Designing a nanobody against an eL8/eL30/eS12/Gadd45 domain protein

The target is ribosomal protein eL8/eL30/eS12/Gadd45 domain-containing protein, or possibly one domain of it.

Target sequence: MNLQNLGLLKKAGKIIVGRKAIKYKKKKIKLIILARDLSYRSRRDIQLFAEKNGIDIIIGPTMSEIGEALGSRPVGIIGVCGPYHSLILRK

Starting nanobody binder, numbered sequentially along the chain: EVQLVESGGGLVQAGGSLRLFCAASGFDFDLSKMAWLRQAPGKRREWVALIGSLGGTTYADSVKDRFTISRDNAKNTVSLQMNSLKPEDTAIYFCARRFLGRYDLWGQGTQVTVSS

Predicted structure:
């Protein structure tokens, strides 16, 4: 995962942060990234939502690492707008 | 290493049953969508069954009510129980991961031959 590109995409408006925003903007989202230290309950809730809407999930780094990449507080759940998910998956 | 390995293929008489297994390693299996596909001699590869990360299943019409896809996240395995086998089920069966609208990871395949 390319964390440097995460901050750039956030500034360009291509990263959706948090459960509420992801559910609201579901049609724009191609990939959901979950922090590896996200609680089981929160992970399970997003798994259900993603499966219902045909959105794939991967596990990313910790909440603190994602927050640092975005220039924010710790973040457990982010959505990536397509096709920009390829820039994050690329090494 | 990211890998899918199928097993359980063989020769079986029409009307018989066979269970295929797929062992997965090197990725977050419990978040994955997994599928079985098959390729008969001289034919294009066709989708057989899909299982979502939470266990939801879908099947091709040709195998519905005869085949059952299942998963065991503790063992990182996907299974295909095949009942009431017919000669037209003869094919190489592949395990695959469905990710971002594609089958992006494949096993080597396992041969199933159904004799009349």
């Amino acid at each position: 995962m390319n964390l440097q590109n995460l901050g750039l995409l956030k500034k360009a408006g291509k990263i959706i942060v948090g459960r509420k925003a992801i559910k609201y903007k579901k049609k724009k989202i191609k990939l959901i990234i979950l922090a590896r230290d996200l609680s089981y309950r929160s992970r399970r809730d997003i798994q259900l939502f993603a499966e219902k809407n045909g959105i794939d999930i991967i596990i990313g780094p910790t909440m603190s690492e994602i927050g640092e990449a975005l220039g924010s507080r710790p973040v457990g759940i982010i959505g990536v707008c397509g096709p920009y998910h390829s820039l994050i998956l690329r090494k | 290493e990211v890998q899918l390995v199928e097993s359980g293929g063989g020769l079986v008489q029409a009307g018989g049953s066979l269970r295929l297994f797929c062992a997965a390693s090197g990725f977050d299996f419990d978040l994955s969508k997994m599928a079985w596909l098959r390729q008969a001699p001289g034919k294009r590869r066709e989708w057989v069954a899909l299982i979502g990360s939470l266990g939801g299943t879908t099947y091709a019409d040709s195998v519905k009510d005869r085949f059952t896809i299942s998963r065991d996240n503790a063992k990182n395995t996907v299974s295909l129980q095949m009942n009431s086998l017919k000669p037209e089920d003869t094919a190489i069966y592949f395990c695959a991961r469905r990710f971002l609208g594609r089958y992006d990871l494949w096993g080597q395949g396992t041969q199933v031959t159904v004799s009349s």

Every structure and outcome here is a computer prediction, and none has been measured in a laboratory.

1. Problem: In the starting binder, Gly52 grazes target Glu51 and Ser53 hydrogen-bonds to it, both from CDR2. Leu100 in CDR3 rests against target Lys30 and His85, with a backbone hydrogen bond to Asp56. Is Gly52Ile/Ser53Leu/Leu100Asp predicted to be favourable or unfavourable for binding? Solution: Strongly unfavourable. Ile52 contacts Glu51, but Leu53 loses the hydrogen bonds to it. Asp100 hydrogen-bonds to His85 yet sits near the like-charged Asp56. Lost bonds and repulsion could both contribute.

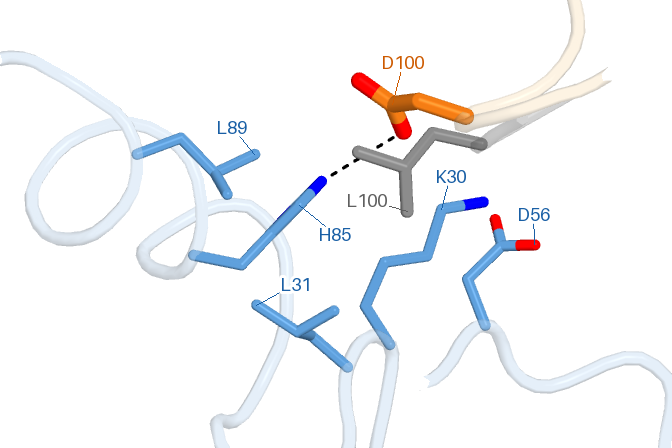
Leu100Asp is shown with target Lys30, Asp56 and His85, with the old side chain gray, the new one orange and the target's residues blue. In every panel, a dashed line is a polar contact in that particular model; some don't hold up in repeat predictions, and the text doesn't count them.

2. Problem: The starting design remains the incumbent, the best so far. Does Leu100Phe alone, beside target Lys30 and His85, leave predicted binding better or worse? Solution: Far worse. The binder cannot be placed reliably, so there are no contacts to inspect. Phenylalanine is also hydrophobic, which suggests that leucine's size or shape matters.

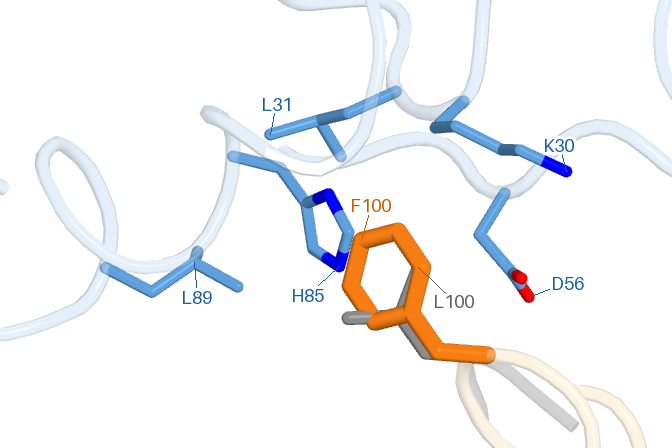
Leu100Phe is shown with target Lys30, Leu31, Asp56 and His85.

3. Problem: Does Leu100Arg, at the same spot by target Lys30, His85 and Asp56, improve predicted affinity? Solution: No, it drops sharply, again without a trustworthy complex. Arginine might pair with Asp56, but a long, positive side chain may fit poorly next to Lys30.

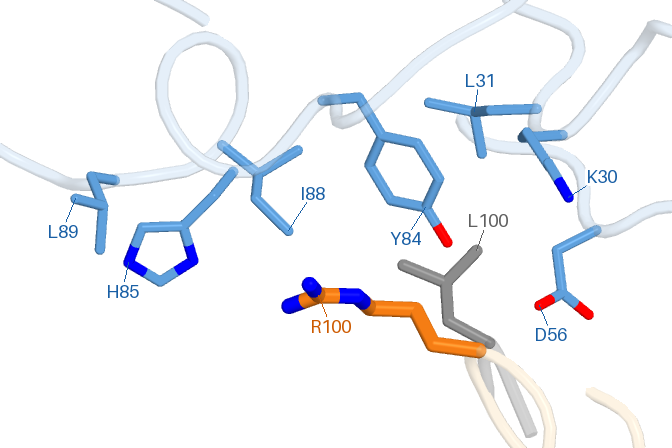
Leu100Arg is shown with target Lys30, Asp56, Tyr84 and His85.

4. Problem: Binder Leu31 in CDR1 touches target Arg43, Gln47 and Ile59. Binder Ser53 hydrogen-bonds to target Glu51, and binder Leu54 lies against Gln47, Leu48 and Glu51. Should Leu31Phe/Ser53Gly/Leu54Phe be considered a predicted gain-of-binding variant? Solution: No, it loses binding in the model. Phe31 adds target Leu34 and Ile57, and Phe54 reaches Arg44. However, Gly53 keeps only a backbone bond to Glu51, and binder Asp30 loses its salt bridge to Arg43. These losses may outweigh the new packing.

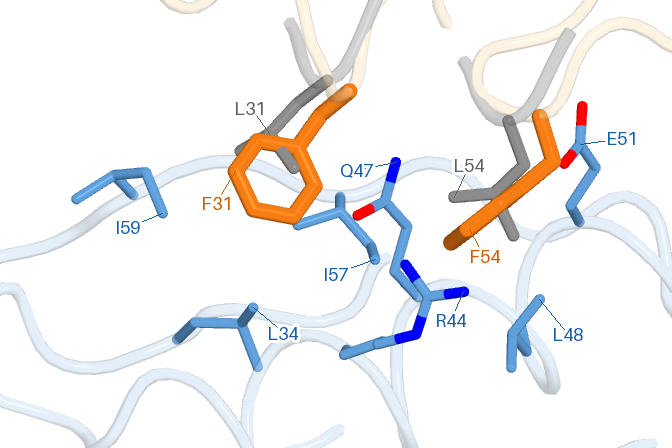
Leu31Phe and Leu54Phe are shown with target Leu34, Arg44, Gln47, Leu48 and Ile57.

5. Problem: Binder Ser53 hydrogen-bonds to target Glu51 through both side chain and backbone. Is Ser53Met predicted to be favourable or unfavourable? Solution: Favourable, and it joins the incumbent. Met53 keeps the backbone bond and nestles against target Gln47, Ala50, Glu51 and Ile57. Its flexible, unbranched chain probably fills space that serine and glycine leave empty and that leucine only skimmed in trial 1.

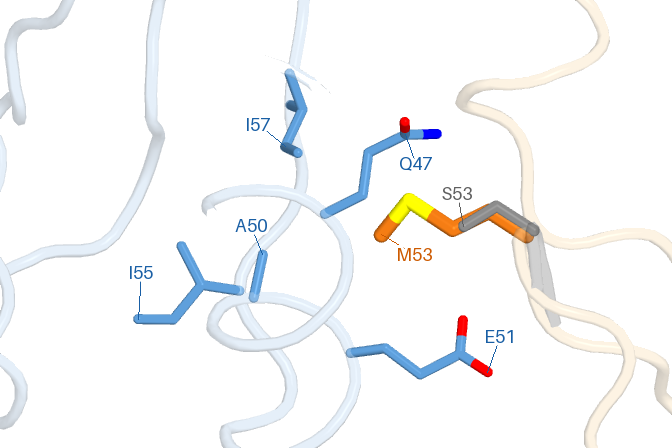
Ser53Met is shown with target Gln47, Ala50, Glu51 and Ile57.

6. Problem: Binder Asp30 has a salt bridge to target Arg43 and a backbone bond to Gln47. Binder Phe99 covers target Leu31, Asp56 and Ile58, while Leu100 meets target Lys30 and His85. Does Asp30Arg/Phe99Asn/Leu100Met leave predicted binding better or worse than the incumbent's? Solution: Far worse, with no dependable binding geometry. Arg30 could repel Arg43, and Asn99 removes a hydrophobic ring, but the effects cannot be separated.

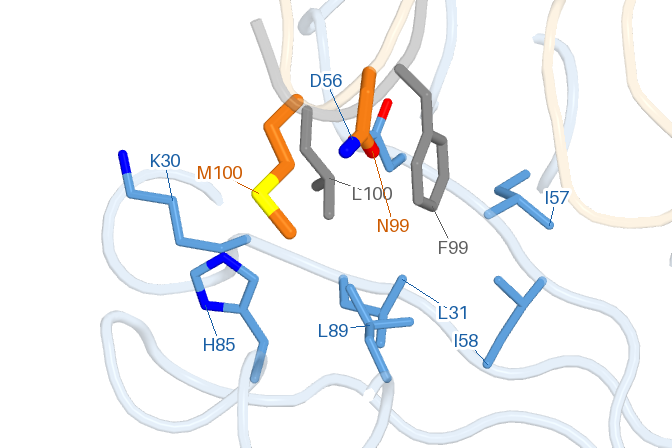
Leu100Met and Phe99Asn are shown with target Lys30, Leu31, Asp56, Ile58 and His85.

7. Problem: Binder Leu54 lies along the target helix at Gln47, Leu48 and Glu51, with a backbone bond to Glu51. Does Leu54Phe alone improve predicted affinity? Solution: No, it drops. The ring touches the same residues, but the backbone bond disappears. That bond survived with Phe54 in trial 4, so the broader explanation may be that leucine fits this helix better.

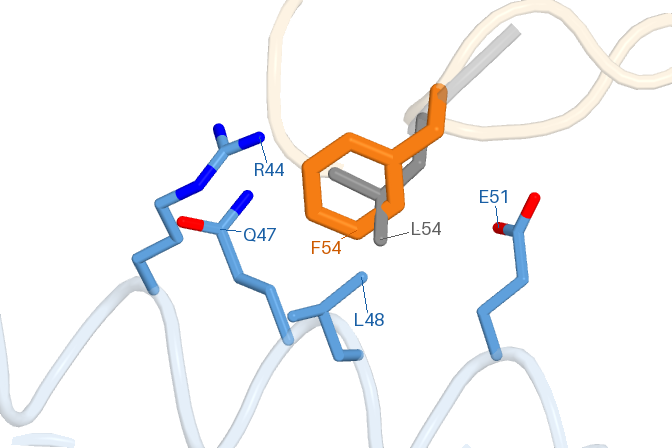
Leu54Phe is shown with target Arg44, Gln47, Leu48 and Glu51.

8. Problem: Binder Asp28 in CDR1 leans on target Ile59. Should Asp28Thr be considered a predicted gain-of-binding variant? Solution: No, it looks neutral and is not kept. Thr28 only brushes target Arg43 and Ile59, and binder Met53 loses contact with Gln47. Position 28 seems to contribute little.

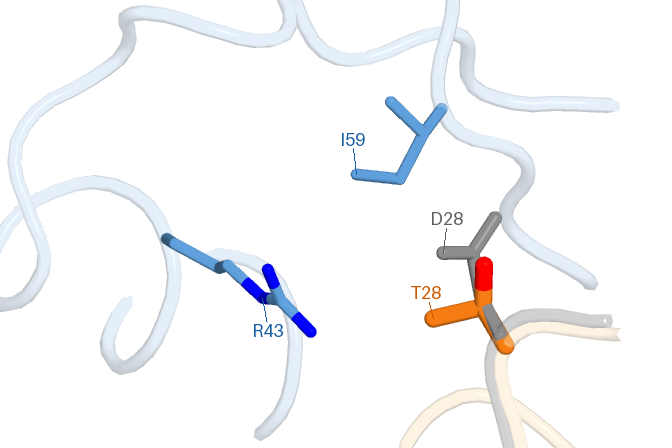
Asp28Thr is shown with target Arg43 and Ile59.

9. Problem: Binder Phe99 in CDR3 sits on target Leu31, Asp56 and Ile58. Is Phe99Tyr predicted to be favourable or unfavourable? Solution: Strongly unfavourable. Tyr99 keeps Asp56 and Ile58 but loses target Leu31. Binder Met53 also loses Gln47, though that was harmless in trial 8. The hydrophobic patch probably accommodates a polar hydroxyl poorly.

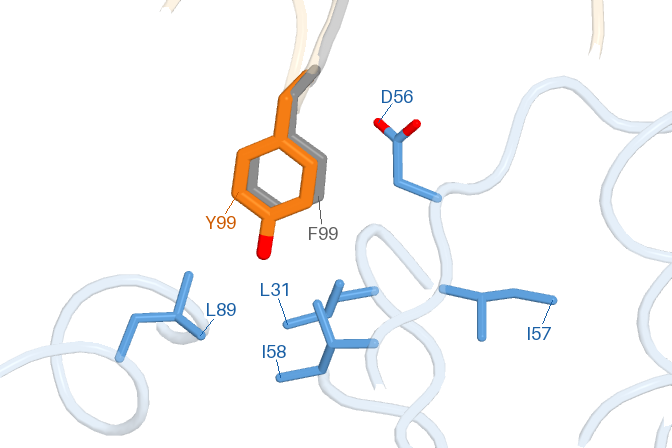
Phe99Tyr is shown with target Leu31, Asp56, Ile58 and Leu89.

10. Problem: Binder Asp30 forms a salt bridge with target Arg43 and a backbone bond with Gln47. Does Asp30Tyr leave predicted binding better or worse? Solution: Better, and the incumbent now carries Ser53Met/Asp30Tyr. Both polar links go, and Tyr30 lies against Arg43 instead. An aromatic ring can pair well with arginine's flat, charged group, which may be worth more here than the salt bridge.

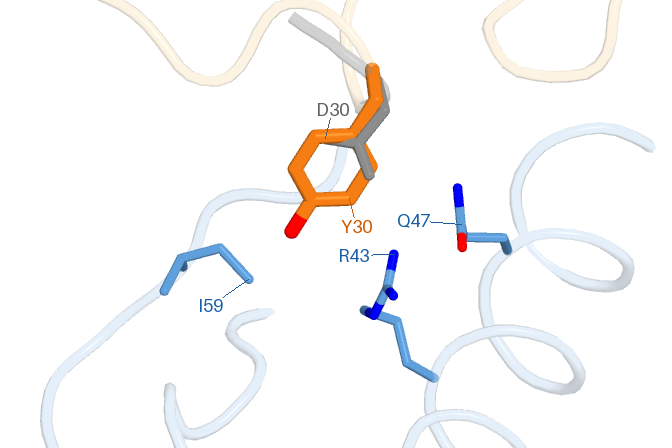
Asp30Tyr is shown with target Arg43, Gln47 and Ile59.

11. Problem: With Tyr30 in place, binder Asp28 makes only glancing contact with target Ile59. Does Asp28Thr improve predicted affinity in this setting? Solution: No, it is steady, and the incumbent stays. Thr28 is just as peripheral, and an added contact between binder Tyr30 and target Gln47 brings no clear benefit.

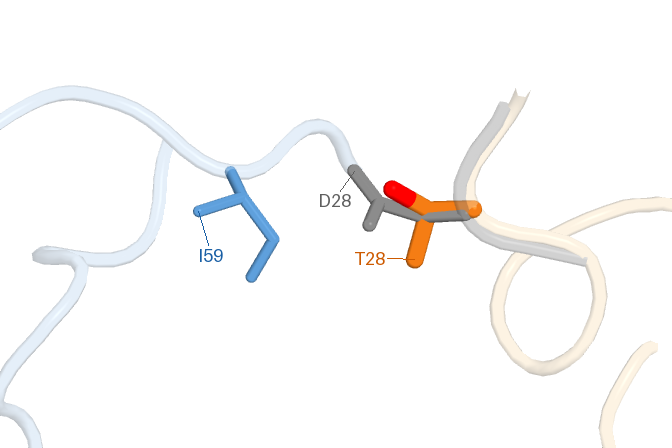
Asp28Thr is shown with target Ile59.

12. Problem: Binder Tyr30 rests on target Arg43. Should Tyr30Phe be considered a predicted gain-of-binding variant? Solution: No, it looks neutral, so tyrosine stays. Phe30 keeps the Arg43 contact, suggesting that the ring matters and the hydroxyl is dispensable.

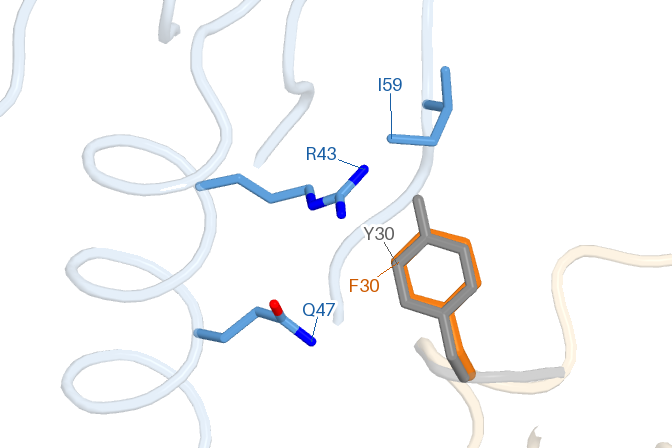
Tyr30Phe is shown with target Arg43, Gln47 and Ile59.

13. Problem: Binder Leu31 contacts target Gln47, Ile57 and Ile59, and binder Lys33 forms a salt bridge with target Asp56. Binder Leu100 touches target Lys30, Leu31 and His85. Is Leu31Trp/Lys33Arg/Leu100Gln predicted to be favourable or unfavourable? Solution: Strongly unfavourable. Trp31 adds target Leu34 and Arg43, Arg33 keeps the salt bridge, and Gln100 hydrogen-bonds to Asp56, His85 and the Lys30 backbone. Yet the binder shifts, and its Tyr30 leaves Arg43. The new bonds may not make up for that and the loss of leucine's packing, though no single mutation can be blamed.

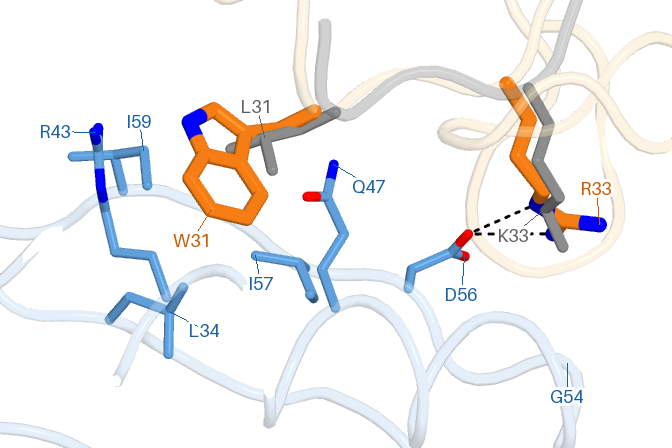
Leu31Trp and Lys33Arg are shown with target Leu34, Arg43, Gln47, Asp56 and Ile59.

14. Problem: Does Tyr30Trp, which enlarges the binder's ring on target Arg43, leave predicted binding better or worse? Solution: Neither; it looks about equal, and tyrosine stays. Trp30 extends to target Gln47 and Ile59 without evident gain. Any of these aromatic rings appears to satisfy Arg43.

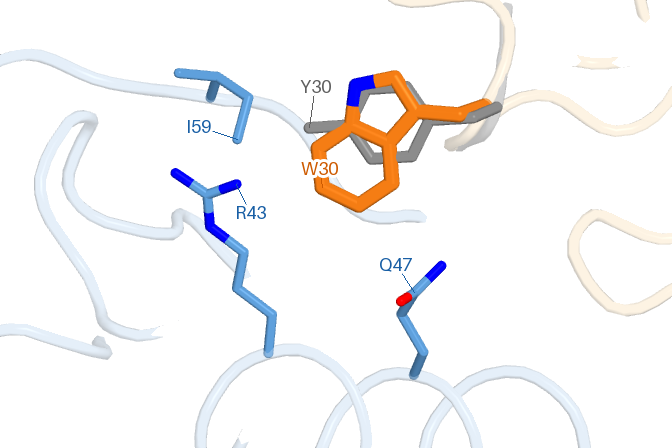
Tyr30Trp is shown with target Arg43, Gln47 and Ile59.

15. Problem: Binder Phe99 covers target Leu31, Asp56 and Ile58. Does Phe99Asn alone improve predicted affinity? Solution: No, it falls sharply, and no reliable complex emerges. Taken with the tyrosine result, this suggests that the patch needs a large, wholly nonpolar side chain.

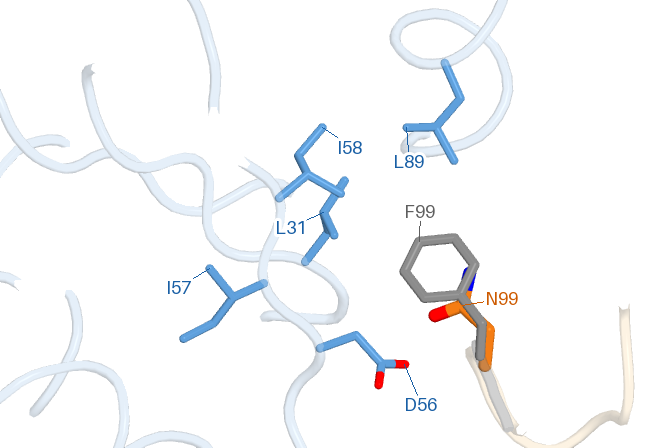
Phe99Asn is shown with target Leu31, Asp56, Ile58 and Leu89.

16. Problem: Binder Asp28 skims target Ile59, while binder Gly52 and Gly55 only just reach target Glu51. Should Asp28Thr/Gly52Lys/Gly55Tyr be considered a predicted gain-of-binding variant? Solution: Yes, it gains binding in the model, and all three mutations join the incumbent. Lys52 settles against the oppositely charged Glu51. Tyr55 hydrogen-bonds to target Arg44, touches Leu48 and makes a backbone bond to Glu51. Binder Tyr30 gains a backbone bond to Gln47, while Leu54 loses its packing against Glu51. Since Asp28Thr alone was neutral, the CDR2 pair probably supplies the gain, in unknown shares.

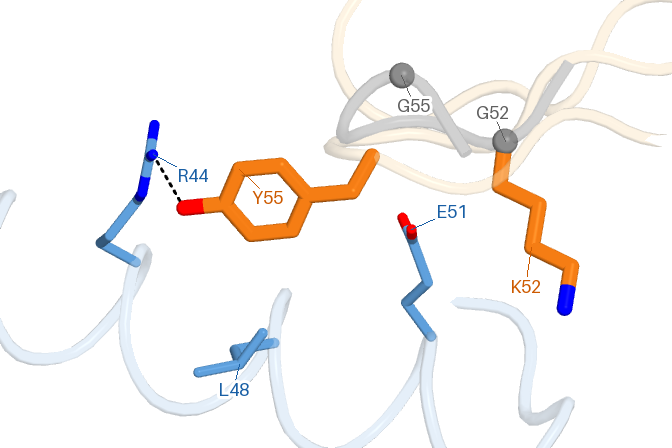
Gly55Tyr and Gly52Lys are shown with target Arg44, Leu48 and Glu51.

17. Problem: Binder Leu31 meets target Gln47, Ile57 and Ile59, and binder Lys33 pairs with target Asp56. Binder Phe99 covers target Leu31, Asp56, Ile58 and Leu89. Is Leu31Gln/Lys33Tyr/Phe99Tyr predicted to be favourable or unfavourable? Solution: Strongly unfavourable, with no credible placement of the binder. Phe99Tyr was already damaging alone and may be enough to explain this. Making position 31 polar and removing the charge at 33 could add to the loss.

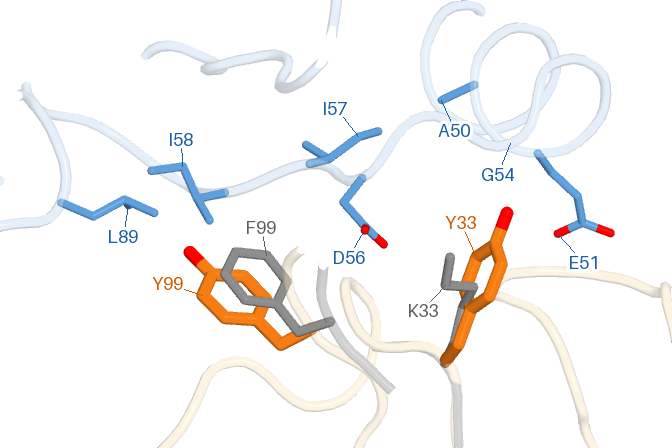
Phe99Tyr and Lys33Tyr, laid onto the earlier design's pose, are shown with target Glu51, Asp56, Ile58 and Leu89.

The best design overall comes from trial 16 and carries Asp28Thr/Asp30Tyr/Gly52Lys/Ser53Met/Gly55Tyr. It is predicted to bind far better than the starting design, with a confidently modelled interface.

Final sequence: EVQLVESGGGLVQAGGSLRLFCAASGFTFYLSKMAWLRQAPGKRREWVALIKMLYGTTYADSVKDRFTISRDNAKNTVSLQMNSLKPEDTAIYFCARRFLGRYDLWGQGTQVTVSS

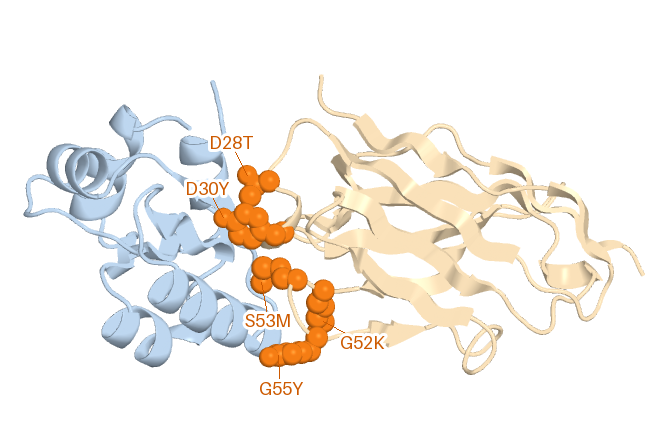
The whole final complex is shown with the target pale blue, the binder pale orange and the side chains that differ from the start as orange spheres.

Against this target, the predictions favour keeping the CDR3 pair intact: binder Phe99 on target Leu31, Ile58 and Leu89, and binder Leu100 by target Lys30 and His85. Every variant altering either fares far worse. They disfavour polar groups at 99, even an added hydroxyl, and phenylalanine or arginine at 100.

In CDR2, they favour side chains that cover the target helix from Arg44 to Glu51 while the binder's backbone hydrogen-bonds to Glu51. That means methionine at 53, leucine over phenylalanine at 54, and Lys52 with Tyr55, a pair tested only together.

In CDR1, they favour an aromatic ring at 30 against target Arg43, while aspartate and threonine serve equally at 28. Binder Leu31 on target Ile57 and Ile59, and binder Lys33 paired with target Asp56, are sensible to retain, although they were changed only in combinations. Extra contacts from larger or more polar side chains do not by themselves improve predicted binding.